# Designing a minibinder for Aureimonas MlaB

The target is the MlaB component of the ABC-type transporter Mla from Aureimonas.

Target sequence: MTSPAAHLVLDGSYDLSGLVVLREDLMRAAGETVDGVLHLDMGGVGAADVGFVQLLLSLDVSLAASGRRLTATASEAVRALFERCGAPLPAVS

Starting binder: SKLEEYKKKLEIAKEIGIPPELVAYELLEKGDDEEDKKELLKYLAEEYPELIKEVKEIAKSEEARKEYLKRFAKKWKFVD

Folding the sequences together gives this model.
Amino acid sequence: MTSPAAHLVLDGSYDLSGLVVLREDLMRAAGETVDGVLHLDMGGVGAADVGFVQLLLSLDVSLAASGRRLTATASEAVRALFERCGAPLPAVS
Amino acid sequence: SKLEEYKKKLEIAKEIGIPPELVAYELLEKGDDEEDKKELLKYLAEEYPELIKEVKEIAKSEEARKEYLKRFAKKWKFVD
């Protein structure tokens, strides 16, 4: 893969209180992703809710509007959550 | 109690711009305890009757829920 792709590792549980911090981290990572791809490693995410899905979809839309891309690696918990919400994972196959 | 946790979650959602109706839908869908669900519904009906209407719209179909998420995703922007 081309360097320097931006990379953010998410780990643990993301309830709504955790989403306040997550939002700030995502904003920072997006600011560092000038003209490439932001990759979210969510393989270690054990619990999350629909707010998590909303933030990631919003991030995906924002990056795409400036010609950047969002990709992700997801745990089974995250995959199940996106499927339950009827939302596409921000991954490129 | 679970109701107090649910109230806190809904308040945080409002604070950070996540639609509280999405959070309410998930709490009602994921709940194991019918009494907790009844208390949440009672609270919402008393304090946020318009939220119940939005939860019903989200619950109609997967397509309705996807459209709701897309609408709010466009309104909420990350700035670089």
């Amino acid at each position: 893969m081309t360097s320097p792709a931006a990379h953010l590792v998410l780990d643990g549980s993301y309830d709504l209180s955790g989403l306040v911090v997550l939002r700030e981290d995502l904003m920072r990572a997006a600011g560092e992703t000038v003209d490439g791809v932001l990759h979210l490693d969510m393989g270690g995410v054990g619990a999350a809710d629909v707010g998590f899905v909303q933030l990631l979809l919003s991030l995906d839309v924002s990056l795409a509007a400036s010609g950047r891309r969002l990709t992700a690696t997801a745990s089974e918990a995250v995959r199940a959550l996106f499927e339950r919400c009827g939302a596409p994972l921000p991954a490129v196959s | 109690s679970k109701l107090e946790e649910y109230k806190k979650k809904l308040e945080i959602a409002k604070e950070i711009g996540i639609p509280p109706e999405l959070v309410a839908y998930e709490l009602l869908e994921k709940g194991d305890d019918e009494e907790d669900k009844k208390e949440l519904l009672k609270y919402l009906a008393e304090e946020y009757p318009e939220l119940i209407k939005e939860v019903k719209e989200i619950a109609k179909s997967e397509e309705a829920r996807k459209e709701y998420l897309k609408r709010f995703a466009k309104k909420w922007k990350f700035v670089d």

All structures and binding effects described here are computed, not measured.

## The binder's helices and C-terminal tail

Problem: How does Lys66→Glu + Phe78→Gln change the binder's predicted affinity?

Solution: It probably lowers it. Neither this mutant nor the starting design docks reliably, so contacts cannot explain the drop. The start remains the template, the best design so far.

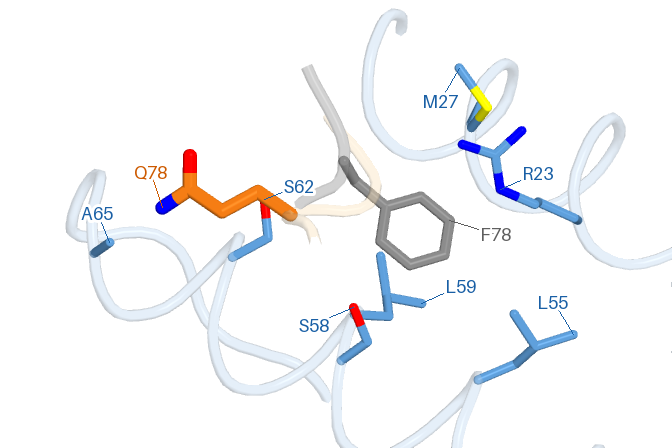
Phe78→Gln with target Met27, Leu55 and Ser58, showing the old side chain in gray, the new in orange and target residues in blue. Only one of the repeated predictions is pictured each time, with dashes for its possible hydrogen bonds; the discussion ignores those that don't recur across predictions.

Problem: The Ala73→Lys + Phe78→Ile mutant and the template are predicted to bind about equally. True or false?

Solution: False; the mutant is predicted to bind worse. These edits to the binder's fifth helix and tail leave its placement uncertain, and neither can be blamed individually.

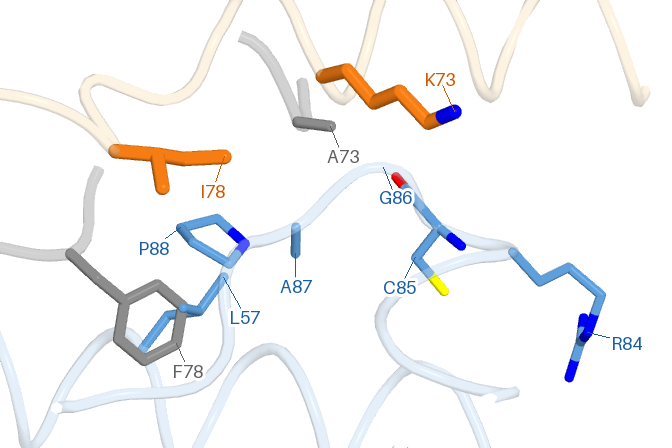
Ala73→Lys + Phe78→Ile with target Leu57, Arg84 and Cys85, the old binder overlaid on the new pose.

Problem: Is Lys9→Ala + Glu26→Arg + Trp76→Met expected to enhance or reduce affinity?

Solution: It is expected to do neither. Altering the first two helices and the tail yields no dependable pose, and the template stays.

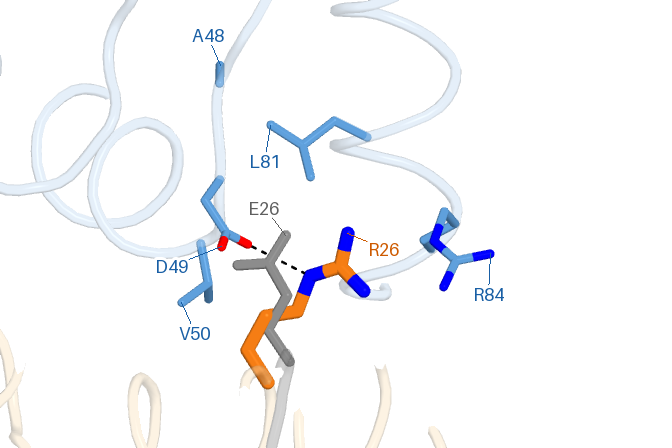
Glu26→Arg with target Asp49, Val50 and Arg84.

Problem: Does Glu62→Asp + Phe78→Ala leave predicted binding unchanged?

Solution: Yes, roughly. Without a settled interface, this says little about the value of the binder's Phe78 ring. Neither edit is kept.

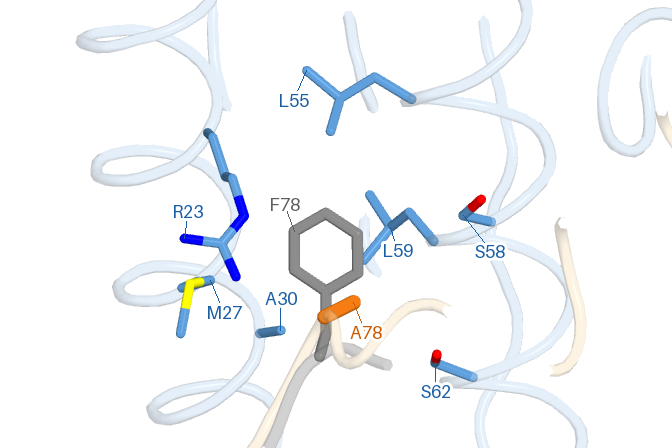
Phe78→Ala with target Met27, Leu55 and Leu59.

Problem: How does Glu26→Lys change predicted affinity?

Solution: It probably lowers it, so the edit is dropped. It reverses a charge on the binder's second helix, but there is no trustworthy pose to interpret. Arginine here, among other edits, brings no such decline.

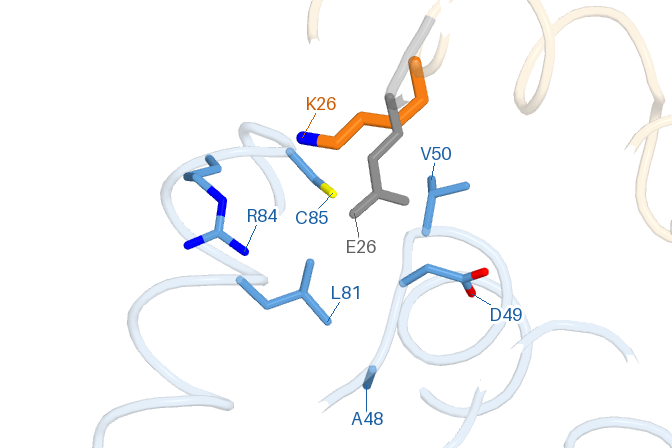
Glu26→Lys with target Asp49, Val50 and Arg84.

Problem: Lys9→Trp + Pro19→Ser + Val23→Ile has about the template's predicted affinity. True or false?

Solution: True. Larger hydrophobic residues on the first two helices and a more flexible loop between them still leave the docking unresolved. The template stays.

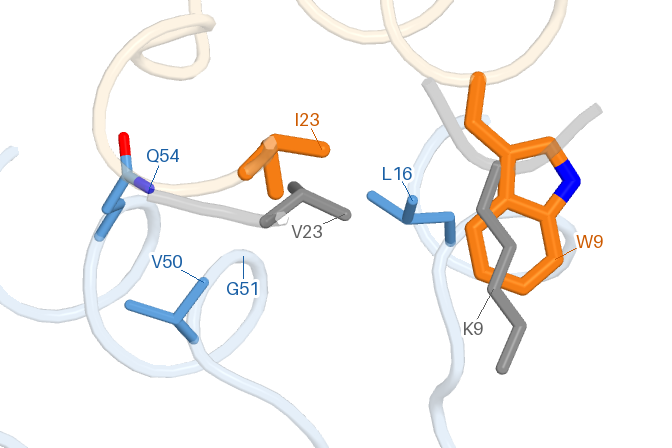
Lys9→Trp + Val23→Ile with target Leu16, Val50 and Gln54.

Problem: Is Trp76→Ile expected to enhance or reduce affinity?

Solution: It is expected to enhance it, and this mutant becomes the template. A credible pose emerges, with Ile76 in the binder's tail resting against target Ser58. A compact, branched side chain may fit this helix surface better than bulky tryptophan or the flexible methionine tried earlier with other edits.

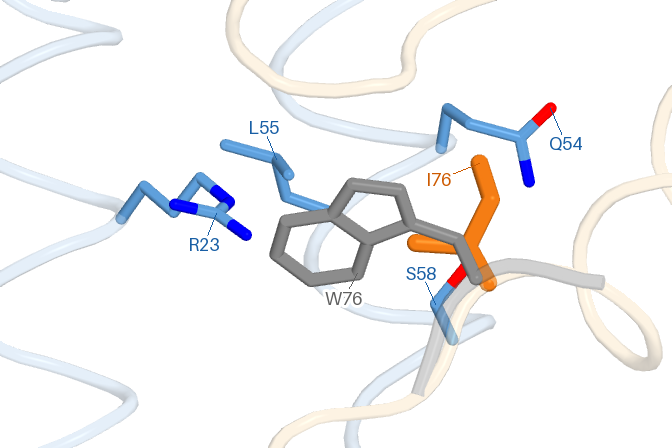
Trp76→Ile with target Gln54, Leu55 and Ser58.

Problem: Does Val79→Lys leave predicted binding unchanged?

Solution: No, predicted binding goes down, and valine stays. In the tail, Val79 has no lasting contact, whereas Lys79 reaches target Met27 and binder Asp80 gains a salt bridge to target Arg68. These additions do not explain the loss.

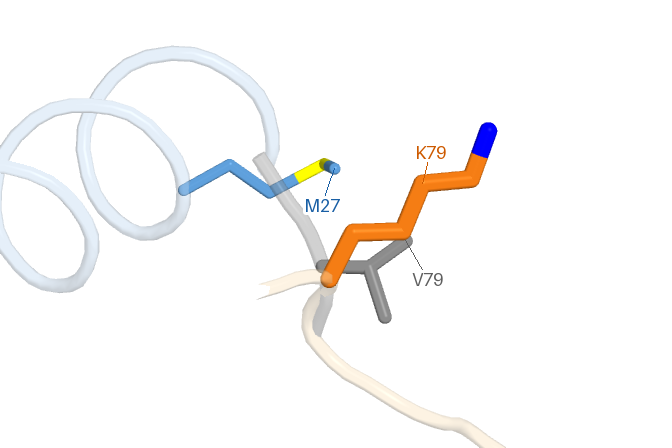
Val79→Lys with target Met27.

## The edges of the interface

Problem: How does Glu62→Lys + Phe72→Glu + Asp80→Asn change predicted affinity?

Solution: It probably raises it, and all three edits enter the template. On the binder's fifth helix, Glu62 only grazes target Glu83, Arg84 and Gly86, while Lys62 forms a salt bridge with Glu83 and lies against Gly86. Position 72 still just brushes the target, and position 80 stays free.

Elsewhere, binder Ile16 gains target Val20, Leu22 replaces Ile18 against target Gln54, and Lys30 loses its packing with target Arg84. The complementary charge at 62 plausibly helps, but is not tested alone.

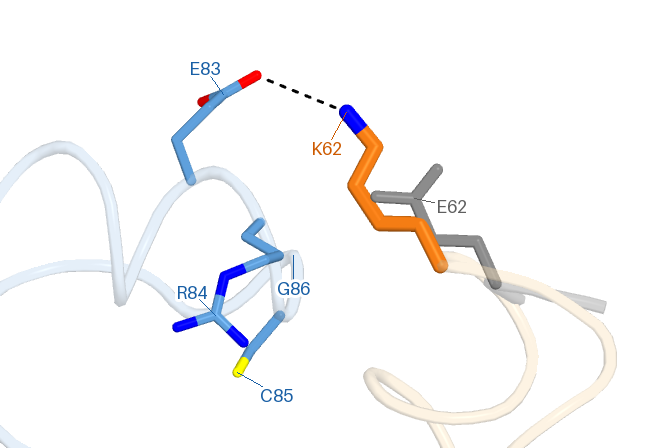
Glu62→Lys with target Glu83, Arg84 and Gly86.

Problem: The Gly17→Glu mutant and the template are predicted to bind about equally. True or false?

Solution: True, so glycine stays. This binder loop position goes from no stable contact to a salt bridge with target Arg23. The cost of shedding water or losing glycine's backbone freedom may cancel the benefit.

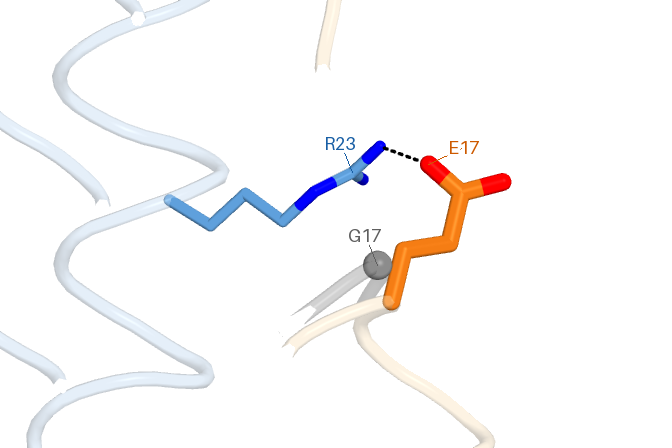
Gly17→Glu with target Arg23.

Problem: Is Ala73→His + Lys77→Ser + Val79→Tyr expected to enhance or reduce affinity?

Solution: It is expected to reduce it sharply, and is discarded. Binder position 73 keeps its backbone hydrogen bond to target Ser58 but trades target Leu57 for Val61. Position 77 loses a faint touch on target Met27, and Tyr79 gives up the contact Val79 now makes with target Ser62. Larger residues may unseat the tail, though no single edit can be blamed.

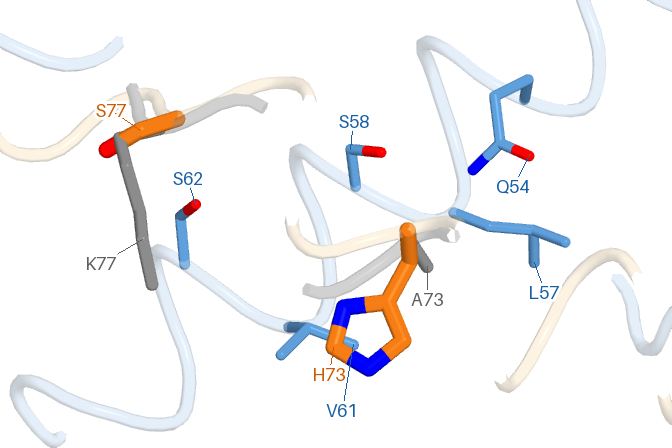
Ala73→His + Lys77→Ser with target Leu57, Ser58, Val61 and Ser62.

## The binder's first helix and adjoining loop

Problem: Does Ile18→Ser leave predicted binding unchanged?

Solution: No, predicted binding falls steeply, so isoleucine stays. From the binder's loop, Ile18 nestles against target Gly51 and Leu55. Ser18 meets only target Gln54, which binder Leu22 no longer touches. Small, polar serine probably cannot fill the hydrophobic space beside the target's glycine.

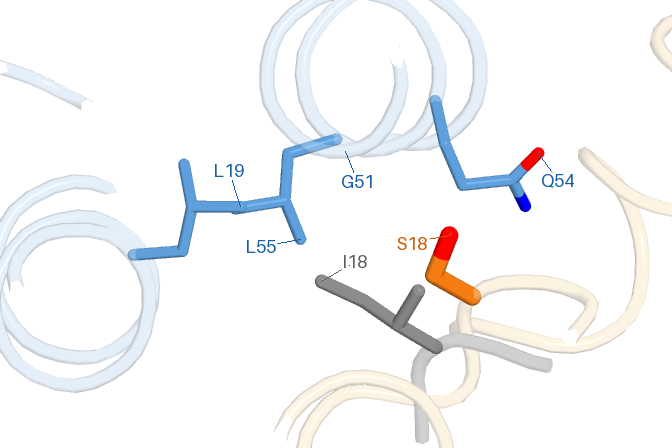
Ile18→Ser with target Gly51, Gln54 and Leu55.

Problem: How does Ile12→Phe + Pro19→Ala change predicted affinity?

Solution: It probably raises it, and both edits carry forward. On the binder's first helix, Ile12 touches only target Leu16, while Phe12 also covers Ser17 and Val20. Pro19 skims target Gln54, whereas Ala19 makes a backbone hydrogen bond to it, as binder Gly17 now does.

Binder Ala13 and Ile18 gain target Leu16, although Ile16 stops packing against target Val20 and Arg23, and Ile18 leaves target Leu55. Both the broader ring and the backbone NH that proline lacks could contribute.

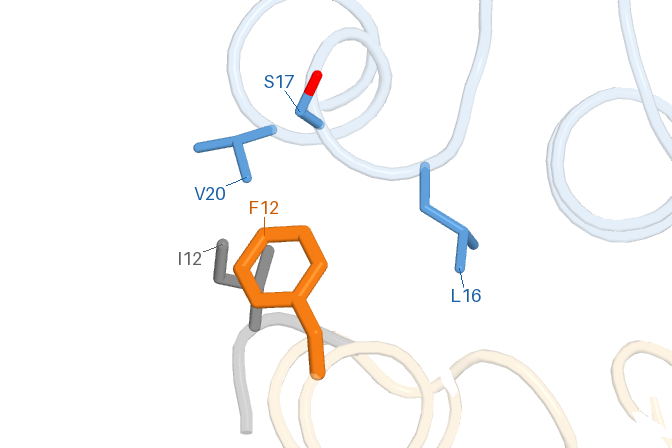
Ile12→Phe with target Leu16, Ser17 and Val20.

## Around target Arg84 and Cys85

Problem: The Tyr25→Trp mutant and the template are predicted to bind about equally. True or false?

Solution: False; the mutant is predicted to bind better and becomes the template. On the binder's second helix, Tyr25 makes no consistent contact, but Trp25 reaches target Cys85. Its larger ring probably buries more of that fairly nonpolar side chain.

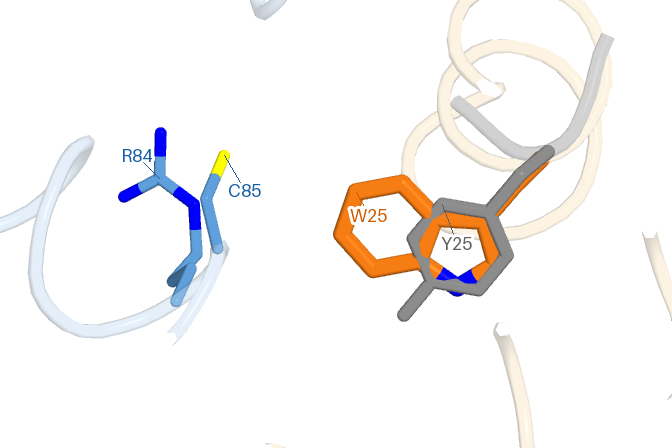
Tyr25→Trp with target Arg84 and Cys85.

Problem: Is Lys30→Ile + Phe78→Arg expected to enhance or reduce affinity?

Solution: It is expected to reduce it, so the template stays. Binder Ile30 replaces a like-charge encounter with target Arg84 with packing. However, Phe78 lies among target Leu26, Met27, Leu55, Ser58, Leu59 and Ser62, and Arg78 holds none of them.

Binder Leu22 and Trp25 gain contacts, while Leu69, Glu72 and Ala73 lose some. Emptying a largely hydrophobic pocket is the likely cost. The neutral alanine mutant at 78 has no reliable pose to lose.

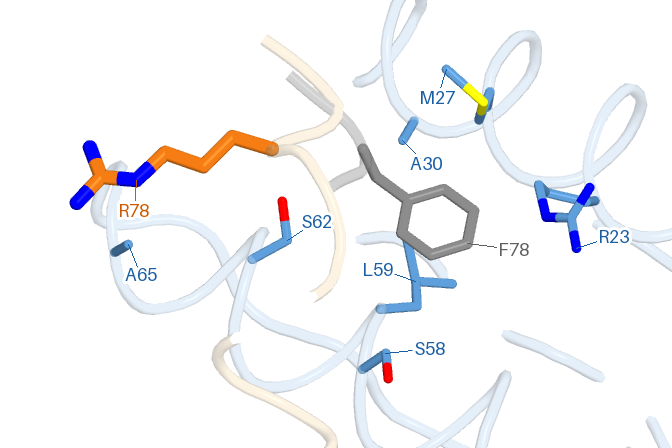
Phe78→Arg with target Met27, Ser58, Leu59 and Ser62.

Problem: Does Trp25→Tyr + Lys62→Glu + Glu72→Phe leave predicted binding unchanged?

Solution: No, predicted binding drops greatly, and these reversions are rejected. Binder position 25 loses target Cys85, position 62 loses its salt bridge to target Glu83, and Arg65 loses its hydrogen bond to the backbone of target Arg84. Position 72 touches target Gln54 either way. The result fits a role for Trp25 and Lys62 without separating their shares.

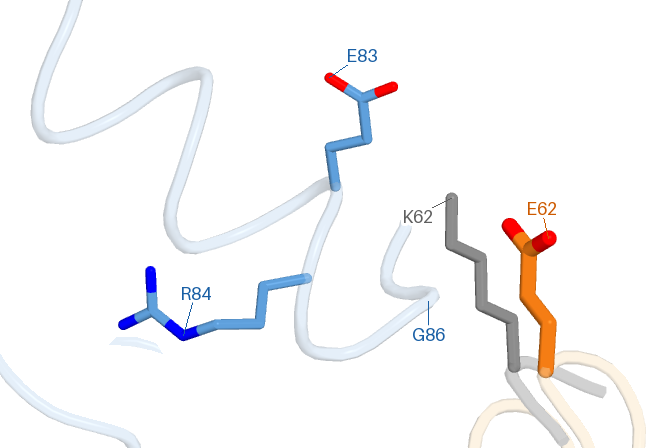
Lys62→Glu with target Glu83, Arg84 and Gly86.

## What the target wants

The best design carries Ile12→Phe + Pro19→Ala + Tyr25→Trp + Glu62→Lys + Phe72→Glu + Trp76→Ile + Asp80→Asn. It docks confidently in the model and is predicted to bind far better than the start.

Final binder: SKLEEYKKKLEFAKEIGIAPELVAWELLEKGDDEEDKKELLKYLAEEYPELIKEVKEIAKSKEARKEYLKREAKKIKFVN

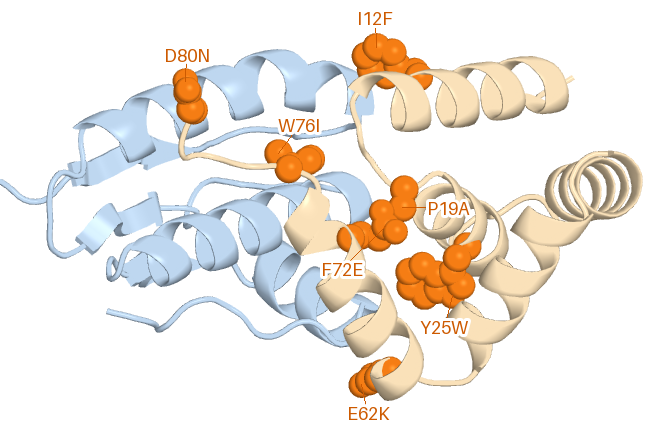
The final complex, with the target in pale blue, the binder in pale orange and changed side chains as orange spheres.

The predictions favor hydrophobic coverage of the target's helices. Single edits support binder Ile18 beside target Gly51, compact Ile76 against target Leu55 and Ser58, and large Trp25 on target Cys85. Contacts and combined edits suggest aromatic Phe12 over target Leu16 and Val20, Phe78 in the pocket by target Met27 and Leu59, and Leu69 and small Ala73 against target Leu57.

For polar contacts, they favor a positive side chain at binder position 62, facing target Glu83, and a backbone at 17 and 19 free to hydrogen-bond with target Gln54.

They argue against a small polar residue at binder position 18, charge at 78 and longer side chains at 79. An added salt bridge is not enough by itself, as those to target Arg23 and Arg68 come with no predicted gain.